User: My target is a DUF305 domain-containing protein from Alphaproteobacteria, and I have a 67-residue minibinder for it.

Target: MNIMKTALATAIATLAFSAPALAQDAGFESPEQCTDMSAVGEMDHSAMGHDGPADDTGSESVDLDAMPEHVQENMRRMAITMPAMEEGMMREDADVAFACAMIAHHQGAIDMAQVLLEYGDDPQMIELAGEIIAAQVGEIDKMTAWLVENAE

Starting binder: QTEQEKAEEHRKLLQALIEIGGILTKARKELAGTDFSEKEHARRTKRIAAIQKVYDKLILRVKELEQ

Here is the predicted structure of the unmutated complex.
């Protein structure tokens, strides 16, 4: 008990000092068990880089800037979790694929709930967003623990 | 439930609380610093109250994990 209190307090202080830099890197990362069989999962980092601004459609960049801030923020966060979910669901073992994909899916749902809390104003939706955060953090924890114990 | 599972949930909840705390701080500053209409002031007050309830519920879960 004392060790847990001490360790958690130290970790919080460290994260607080790094929060601005972490916000810029804004990295959700899948558990290691979700990326270690990536023969199929060399999901095309080049295509992501190639499809970006070099394509000169203009419409994607201009359309984003014209959208409401909550739309832009959701799209920015989903750009991190959607590839992770796709990579996770390609695992050969169905239980591993479920856990890996659902961890990324839940992070995306938590992100959307956080965006709702920042930009929304309906008390029912705000309450639901809080319920989503609480429940899905716990579910991510369960699936992550299961992967640590069971994925090979 | 393992100690490692509790520690991971605790860490994720703390990260969520940092973000929600920032939202509350910003919302309270906007309400105090802007002369909103009566209708808009009431809407923002209800929003802050709802977000505060979310914050408080997550704090209770964090305290459970710290036991």
């Amino acid at each position: 008990m004392n060790i847990m209190k001490t360790a958690l307090a130290t970790a919080i202080a460290t994260l607080a000092f790094s929060a601005p830099a972490l916000a810029q890197d804004a990295g959700f990362e899948s558990p290691e068990q979700c990326t270690d069989m990536s023969a199929v999962g060399e999901m095309d980092h080049s295509a992501m880089g190639h499809d970006g601004p070099a394509d000169d459609t203009g419409s994607e960049s201009v359309d984003l800037d014209a959208m409401p801030e909550h739309v832009q923020e959701n799209m920015r966060r989903m750009a991190i979790t959607m590839p992770a979910m796709e990579e996770g669901m390609m695992r050969e073992d169905a239980d591993v694929a479920f856990a890996c994909a659902m961890i990324a899916h839940h992070q995306g749902a938590i992100d959307m709930a956080q965006v709702l809390l920042e930009y929304g104003d309906d008390p029912q939706m705000i309450e639901l967003a809080g319920e989503i955060i609480a429940a899905q953090v716990g579910e991510i924890d369960k699936m992550t623990a299961w992967l640590v114990e069971n994925a090979e | 439930q393992t100690e490692q599972e509790k520690a991971e949930e605790h860490r994720k909840l703390l990260q969520a609380l940092i973000e929600i705390g920032g939202i509350l701080t910003k919302a309270r500053k906007e309400l105090a610093g802007t002369d909103f209409s009566e209708k808009e002031h009431a809407r923002r007050t209800k929003r802050i109250a709802a977000i505060q309830k979310v914050y408080d519920k997550l704090i209770l879960r964090v305290k459970e994990l710290e036991q």

Where does the binder sit?

Model: Its two helices lie against the target helices carrying Gln114 to Tyr119 and Pro123 to Lys142, and their connecting loop, Gly120 and Asp121. This surface mixes hydrophobic patches with acidic side chains. All structures and outcomes here are computed predictions, untested by experiment.

User: The first round swaps the binder's isoleucine 20 to tyrosine. The isoleucine rests against the target's Leu117. Would this variant lose its grip?

Model: Yes, its grip is predicted to loosen, and no reliable bound arrangement emerges. Tyrosine's larger, polar-tipped ring probably fits poorly here. The starting design remains the baseline, meaning the best design so far, on which each round builds.

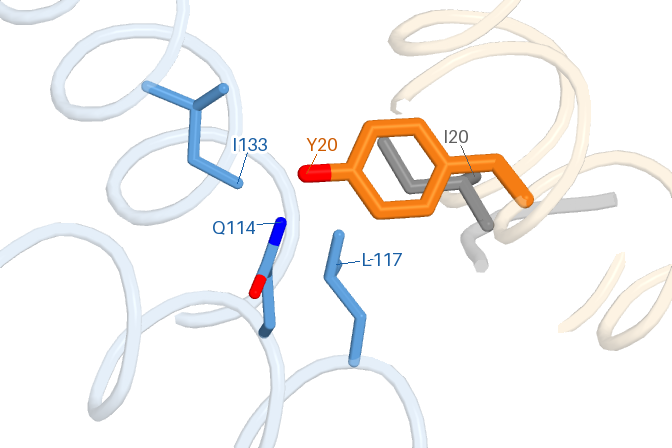
Isoleucine 20 to tyrosine, with the old side chain gray, the new one orange, and the target's Gln114, Leu117 and Ile133 blue. The close-ups each come from a single predicted structure, whose polar contacts are dashed; the description keeps to bonds found in a majority of the models.

User: How would glutamate 66 to glycine change the interaction? That glutamate has no lasting contact with the target.

Model: It likely wouldn't change it, by the predictions. The binder shifts position, but the glycine finds no partner either. The baseline stays.

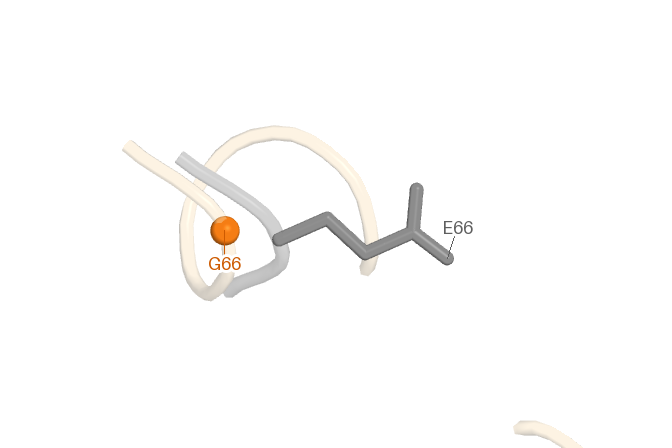
Glutamate 66 to glycine, with the old binder overlaid on the new pose and no target residue close enough to draw.

User: Alanine 7 also lacks a steady partner. Before I order alanine 7 to isoleucine, does it hurt binding?

Model: No, it is predicted to be essentially neutral, so it isn't kept. Isoleucine doesn't engage the target either, and its extra hydrophobic surface apparently goes unused.

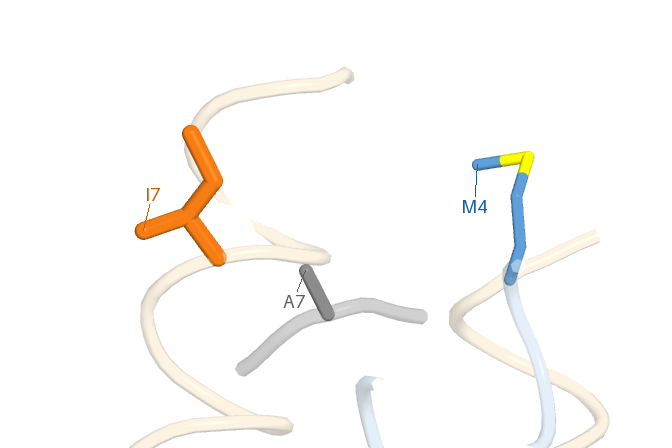
Alanine 7 to isoleucine, shown with the target's Met4.

User: Glutamate 19 forms a salt bridge with the target's Arg77 and touches its Gln114, while isoleucine 51 meets its Ile126. Tighter or looser after glutamate 19 to aspartate plus isoleucine 51 to phenylalanine?

Model: Looser, as modelled, with no dependable placement on the target. Aspartate may be too short, or phenylalanine too bulky, but the pair can't be separated. Neither carries forward.

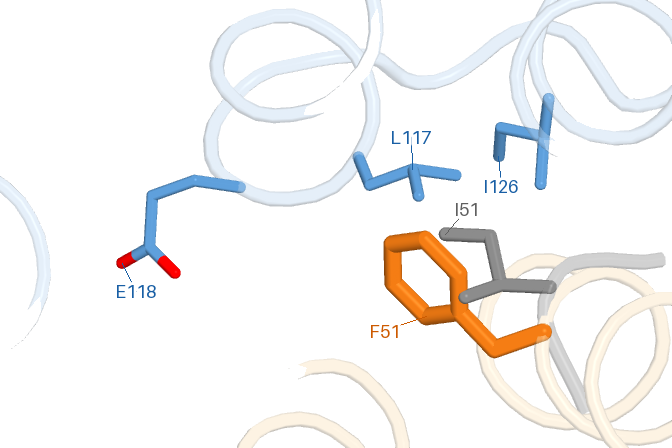
Isoleucine 51 to phenylalanine, with the target's Leu117, Glu118 and Ile126.

User: Arginine 47 hydrogen-bonds to the target's backbone at Leu117, Glu118 and Gly120, and lies against its Asp121 and Ile126. Where does arginine 47 to glutamine land relative to the baseline?

Model: Below it in the predictions, and the binder's position becomes uncertain. Glutamine is shorter and uncharged, so it probably can't replace arginine among the backbone oxygens at the end of that target helix. Arginine stays.

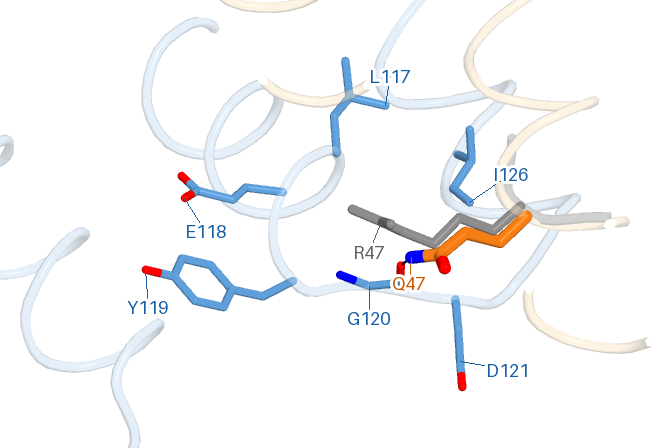
Arginine 47 to glutamine, with the target's Leu117 through Asp121 and Ile126.

User: Arginine 11 holds nothing steadily on the target. Would arginine 11 to serine cost the binder grip?

Model: No, its computed grip tightens, and Ser11 joins the baseline. Serine has no consistent partner either, so the contacts don't explain the gain.

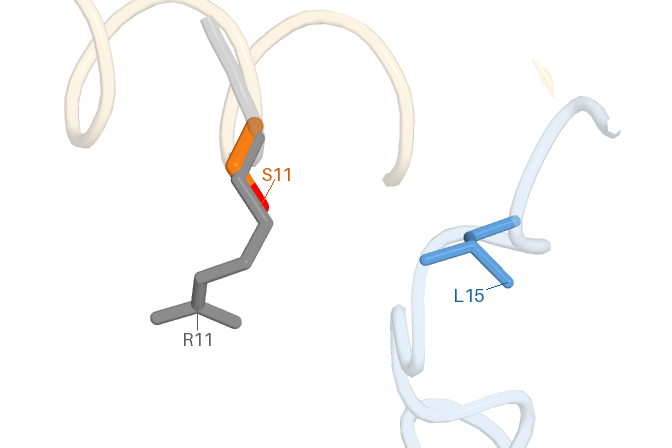
Arginine 11 to serine, shown with the target's Leu15.

User: What would isoleucine 18 to glutamate do to the interaction? The isoleucine makes no regular contact in this baseline.

Model: No real change is expected. Glutamate also stays free of the target, where water can presumably accommodate its charge. The baseline keeps isoleucine.

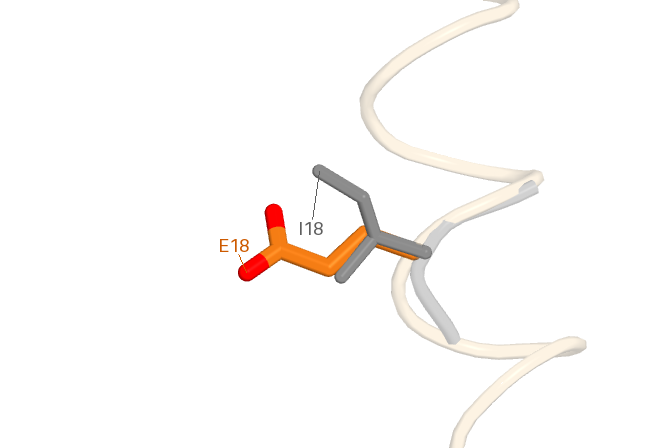
Isoleucine 18 to glutamate, with no target residue near enough to show.

User: Glutamate 9 sits against the target's like-charged Asp141, and lysine 26 forms a salt bridge with its Glu118. Does glutamate 9 to phenylalanine with lysine 26 to histidine hurt binding?

Model: Yes, predicted binding suffers badly, and no convincing complex forms. Removing a repulsion sounds helpful, but the ring may not fit, or the mostly uncharged histidine may give up the salt bridge. Either could be responsible, and both are dropped.

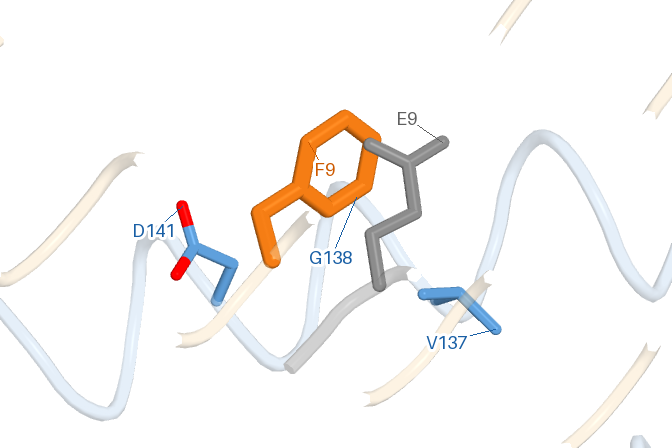
Glutamate 9 to phenylalanine, with the target's Val137, Gly138 and Asp141.

User: Back to isoleucine 51, which touches the target's Ile126. Tighter or looser after isoleucine 51 to lysine?

Model: Looser, the prediction says, without a well-defined binding position. Burying a charge against a hydrophobic patch is costly, which probably explains it. Isoleucine stays.

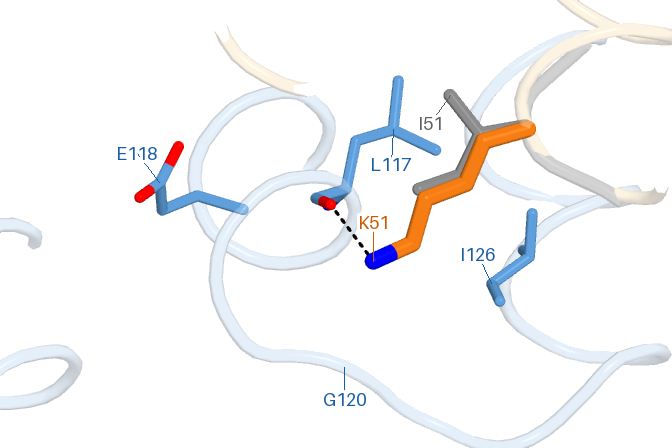
Isoleucine 51 to lysine, with the target's Leu117, Glu118, Gly120 and Ile126.

User: Arginine 43 leans on the target's Asp121 and forms a salt bridge with it. Where does arginine 43 to glutamate land?

Model: Below the baseline, as computed, with no trustworthy docked arrangement. Reversing the charge likely turns attraction to that aspartate into repulsion, so the arginine is retained.

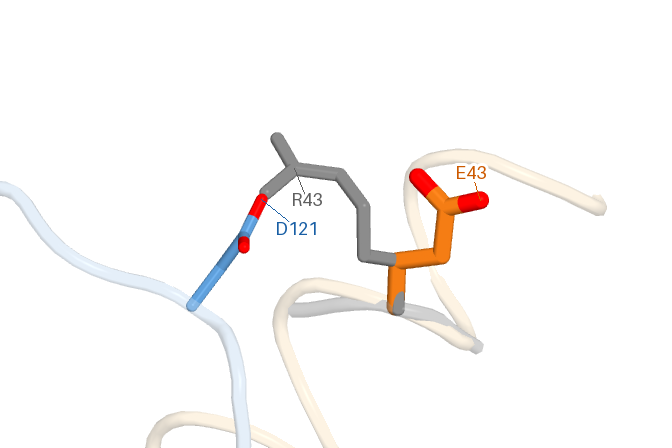
Arginine 43 to glutamate, with the target's Asp121.

User: Leucine 58 touches the target's Ala134. Would leucine 58 to phenylalanine loosen the grip?

Model: No, the predicted grip becomes far tighter, and Phe58 enters the baseline. The ring covers the target's Gly130 and Ala134, whose small size probably leaves a shallow shelf for a broad, flat side chain.

The binder also repositions. Its Glu8 gains a salt bridge to the target's Lys142, and its Lys12 reaches the target's Ala134 and Gly138. Its Glu5 leaves the target's Ala145, and its Glu9 moves off the target's Asp141, which may relieve repulsion.

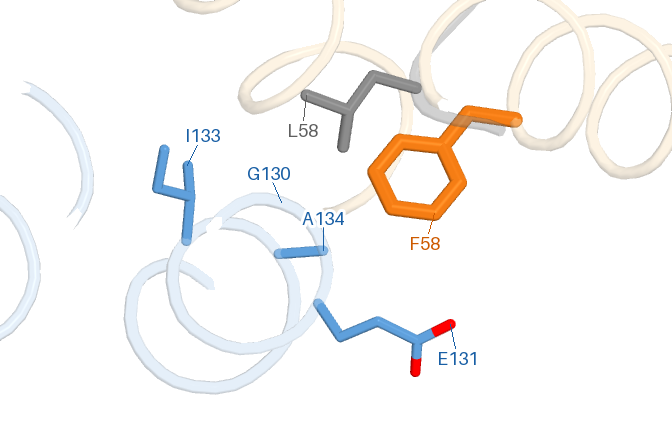
Leucine 58 to phenylalanine, with the target's Gly130, Glu131, Ile133 and Ala134.

User: Glutamine 15 now touches the target's Val137 and hydrogen-bonds to its Asp141, while threonine 25 grazes its Phe17. How would glutamine 15 to tyrosine plus threonine 25 to methionine change the interaction?

Model: They are predicted to weaken it, so the baseline stands. The binder shifts, tyrosine keeps the valine contact without the hydrogen bond, and methionine has no stable partner. The lost bond is a plausible cause, though neither swap is tested alone.

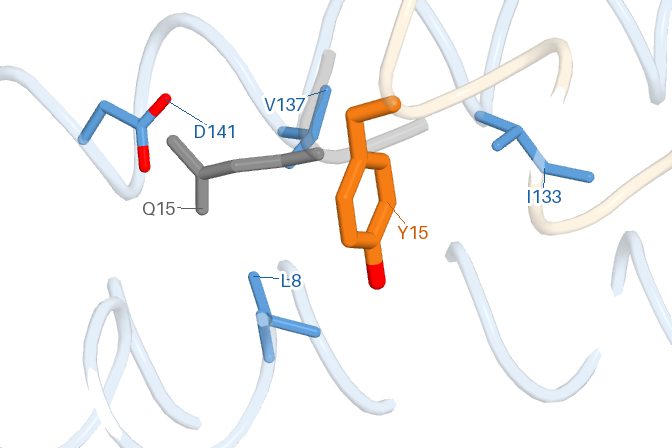
Glutamine 15 to tyrosine, with the target's Leu8, Ile133, Val137 and Asp141.

User: Glycine 22 has no steady contact, and lysine 29 rests on the target's Phe17. Before I order glycine 22 to isoleucine with lysine 29 to alanine, does binding suffer?

Model: No, the pair is computed to be about neutral and isn't adopted. Isoleucine reaches the target's Pro20, but alanine gives up the lysine's contact, and the binder's Lys12 leaves the target's Ala134. Gains and losses may cancel.

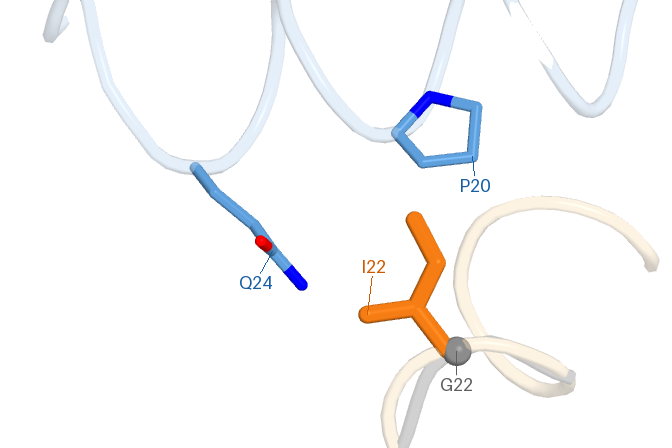
Glycine 22 to isoleucine, with the old binder overlaid on the new pose beside the target's Pro20 and Gln24.

User: Glutamate 8 has that salt bridge to the target's Lys142. Tighter or looser after glutamate 8 to arginine?

Model: Looser, as modelled. Arginine finds no lasting partner, and the binder's Lys12 again loses the target's Ala134. Facing a lysine, a negative charge probably suits better, so glutamate stays.

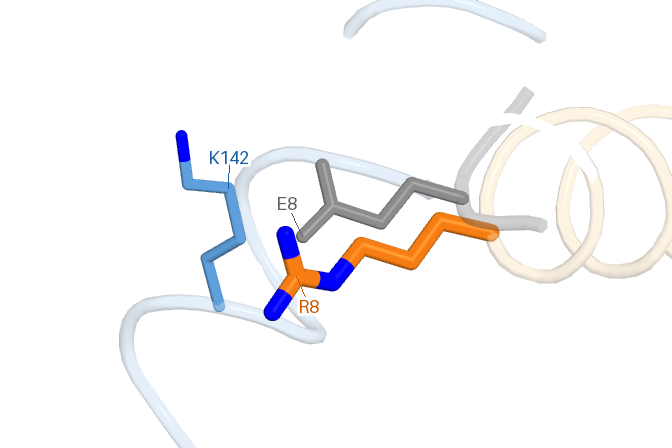
Glutamate 8 to arginine, with the target's Lys142.

User: Glutamate 19 now hydrogen-bonds to the target's Gln114, and alanine 50 touches its Ile126. Where does glutamate 19 to isoleucine plus alanine 50 to aspartate land?

Model: Above the baseline in the predictions, so both carry forward. Isoleucine nestles against the target's Gln114 and Ile133, and aspartate keeps the alanine's contact. The binder shifts, and its Lys26 loses the salt bridge to the target's Glu118. Added hydrophobic contact may outweigh that loss, but neither swap can take the credit alone.

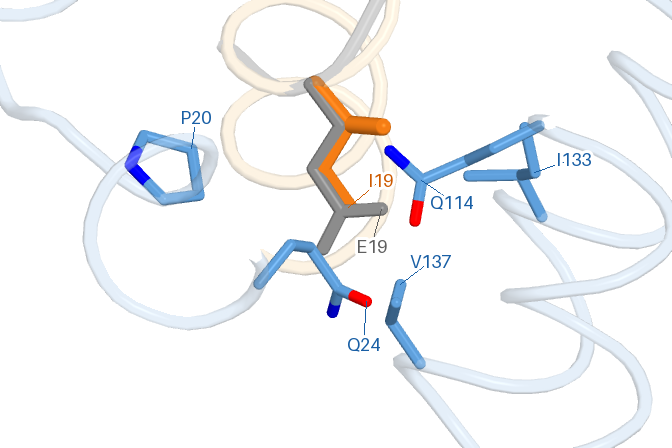
Glutamate 19 to isoleucine, with the old binder overlaid on the new pose and target residues including Gln114, Ile133 and Val137.

User: Lysine 12 lies on the target's Ala134 and Gly138, and isoleucine 18 now meets its Ala16 and Ala19. Would lysine 12 to arginine with isoleucine 18 to proline lose grip?

Model: No, the expected grip stays about the same. Arginine retains only the target's Ala134, and proline makes no persistent contact, which suggests the lost contacts matter little. Proline usually strains a helix, though no net penalty shows here. The baseline is unchanged.

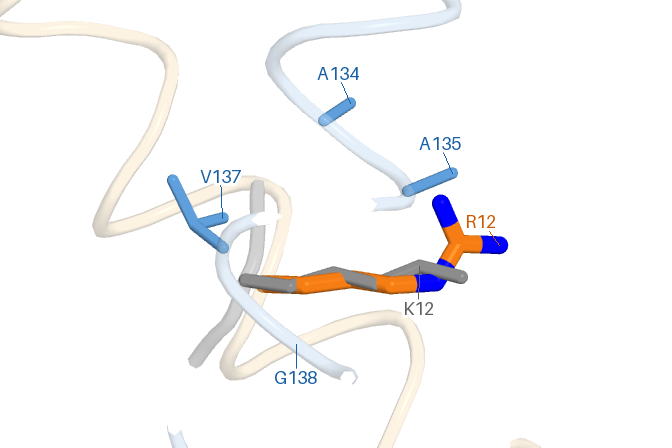
Lysine 12 to arginine, with the target's Ala134, Ala135, Val137 and Gly138.

User: How would glutamine 1 to methionine and serine 37 to proline affect the interaction? Both sit in binder loops without a regular target partner.

Model: They likely wouldn't alter predicted binding, presumably because the new residues don't engage the target either. Neither is kept.

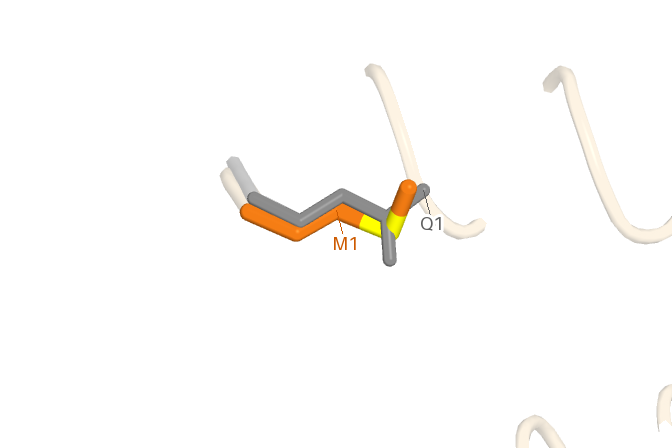
Glutamine 1 to methionine, with the old binder overlaid on the new pose and no target residue within drawing range.

User: Aspartate 50 touches the target's Ile126, and phenylalanine 58 covers its Gly130, Glu131 and Ala134. Does aspartate 50 to valine with phenylalanine 58 to valine hurt binding?

Model: Yes, modelled binding suffers severely, and the binder has no clear resting place. Valine probably can't span the shelf as the ring does, which fits the earlier gain over leucine, though the swap at 50 may contribute. Both are discarded.

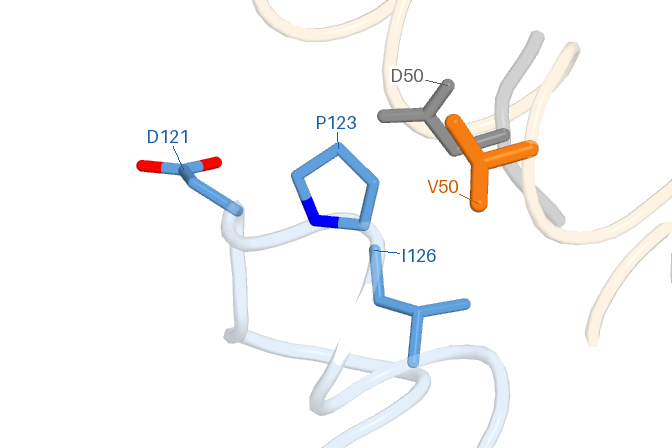
Aspartate 50 to valine, with the target's Asp121, Pro123 and Ile126.

User: Which design comes out best overall?

Model: The one combining arginine 11 to serine, leucine 58 to phenylalanine, glutamate 19 to isoleucine and alanine 50 to aspartate. It ranks far above the start, with a confidently predicted interface.

Its sequence: QTEQEKAEEHSKLLQALIIIGGILTKARKELAGTDFSEKEHARRTKRIADIQKVYDKFILRVKELEQ

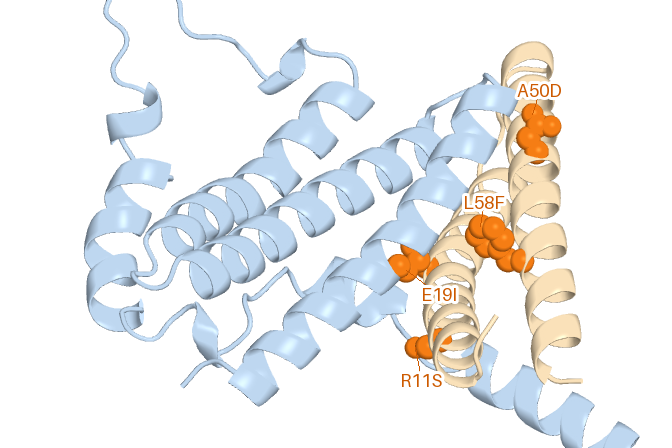
The final complex, with the target pale blue, the binder pale orange, and side chains that differ from the start as orange spheres.

User: So what does this target want from a binder?

Model: The predictions favor a hydrophobic center. That means phenylalanine at binder position 58 over the target's Gly130 and Ala134, and isoleucine at 51 against its Leu117. At binder position 20, isoleucine beats tyrosine. The binder's Ile19 and Asp50 are favored as a pair, and its Ser11 for reasons that remain unclear.

Around that center, they favor matched polar partners: arginines at 43 and 47 for the target's Asp121 and nearby backbone, glutamate at 8 for its Lys142, and probably glutamine at 15 for its Asp141.

They argue against reversing the binder's charges at 8 or 43, trading its Arg47 for glutamine, putting lysine at 51 or shrinking the side chain at 58.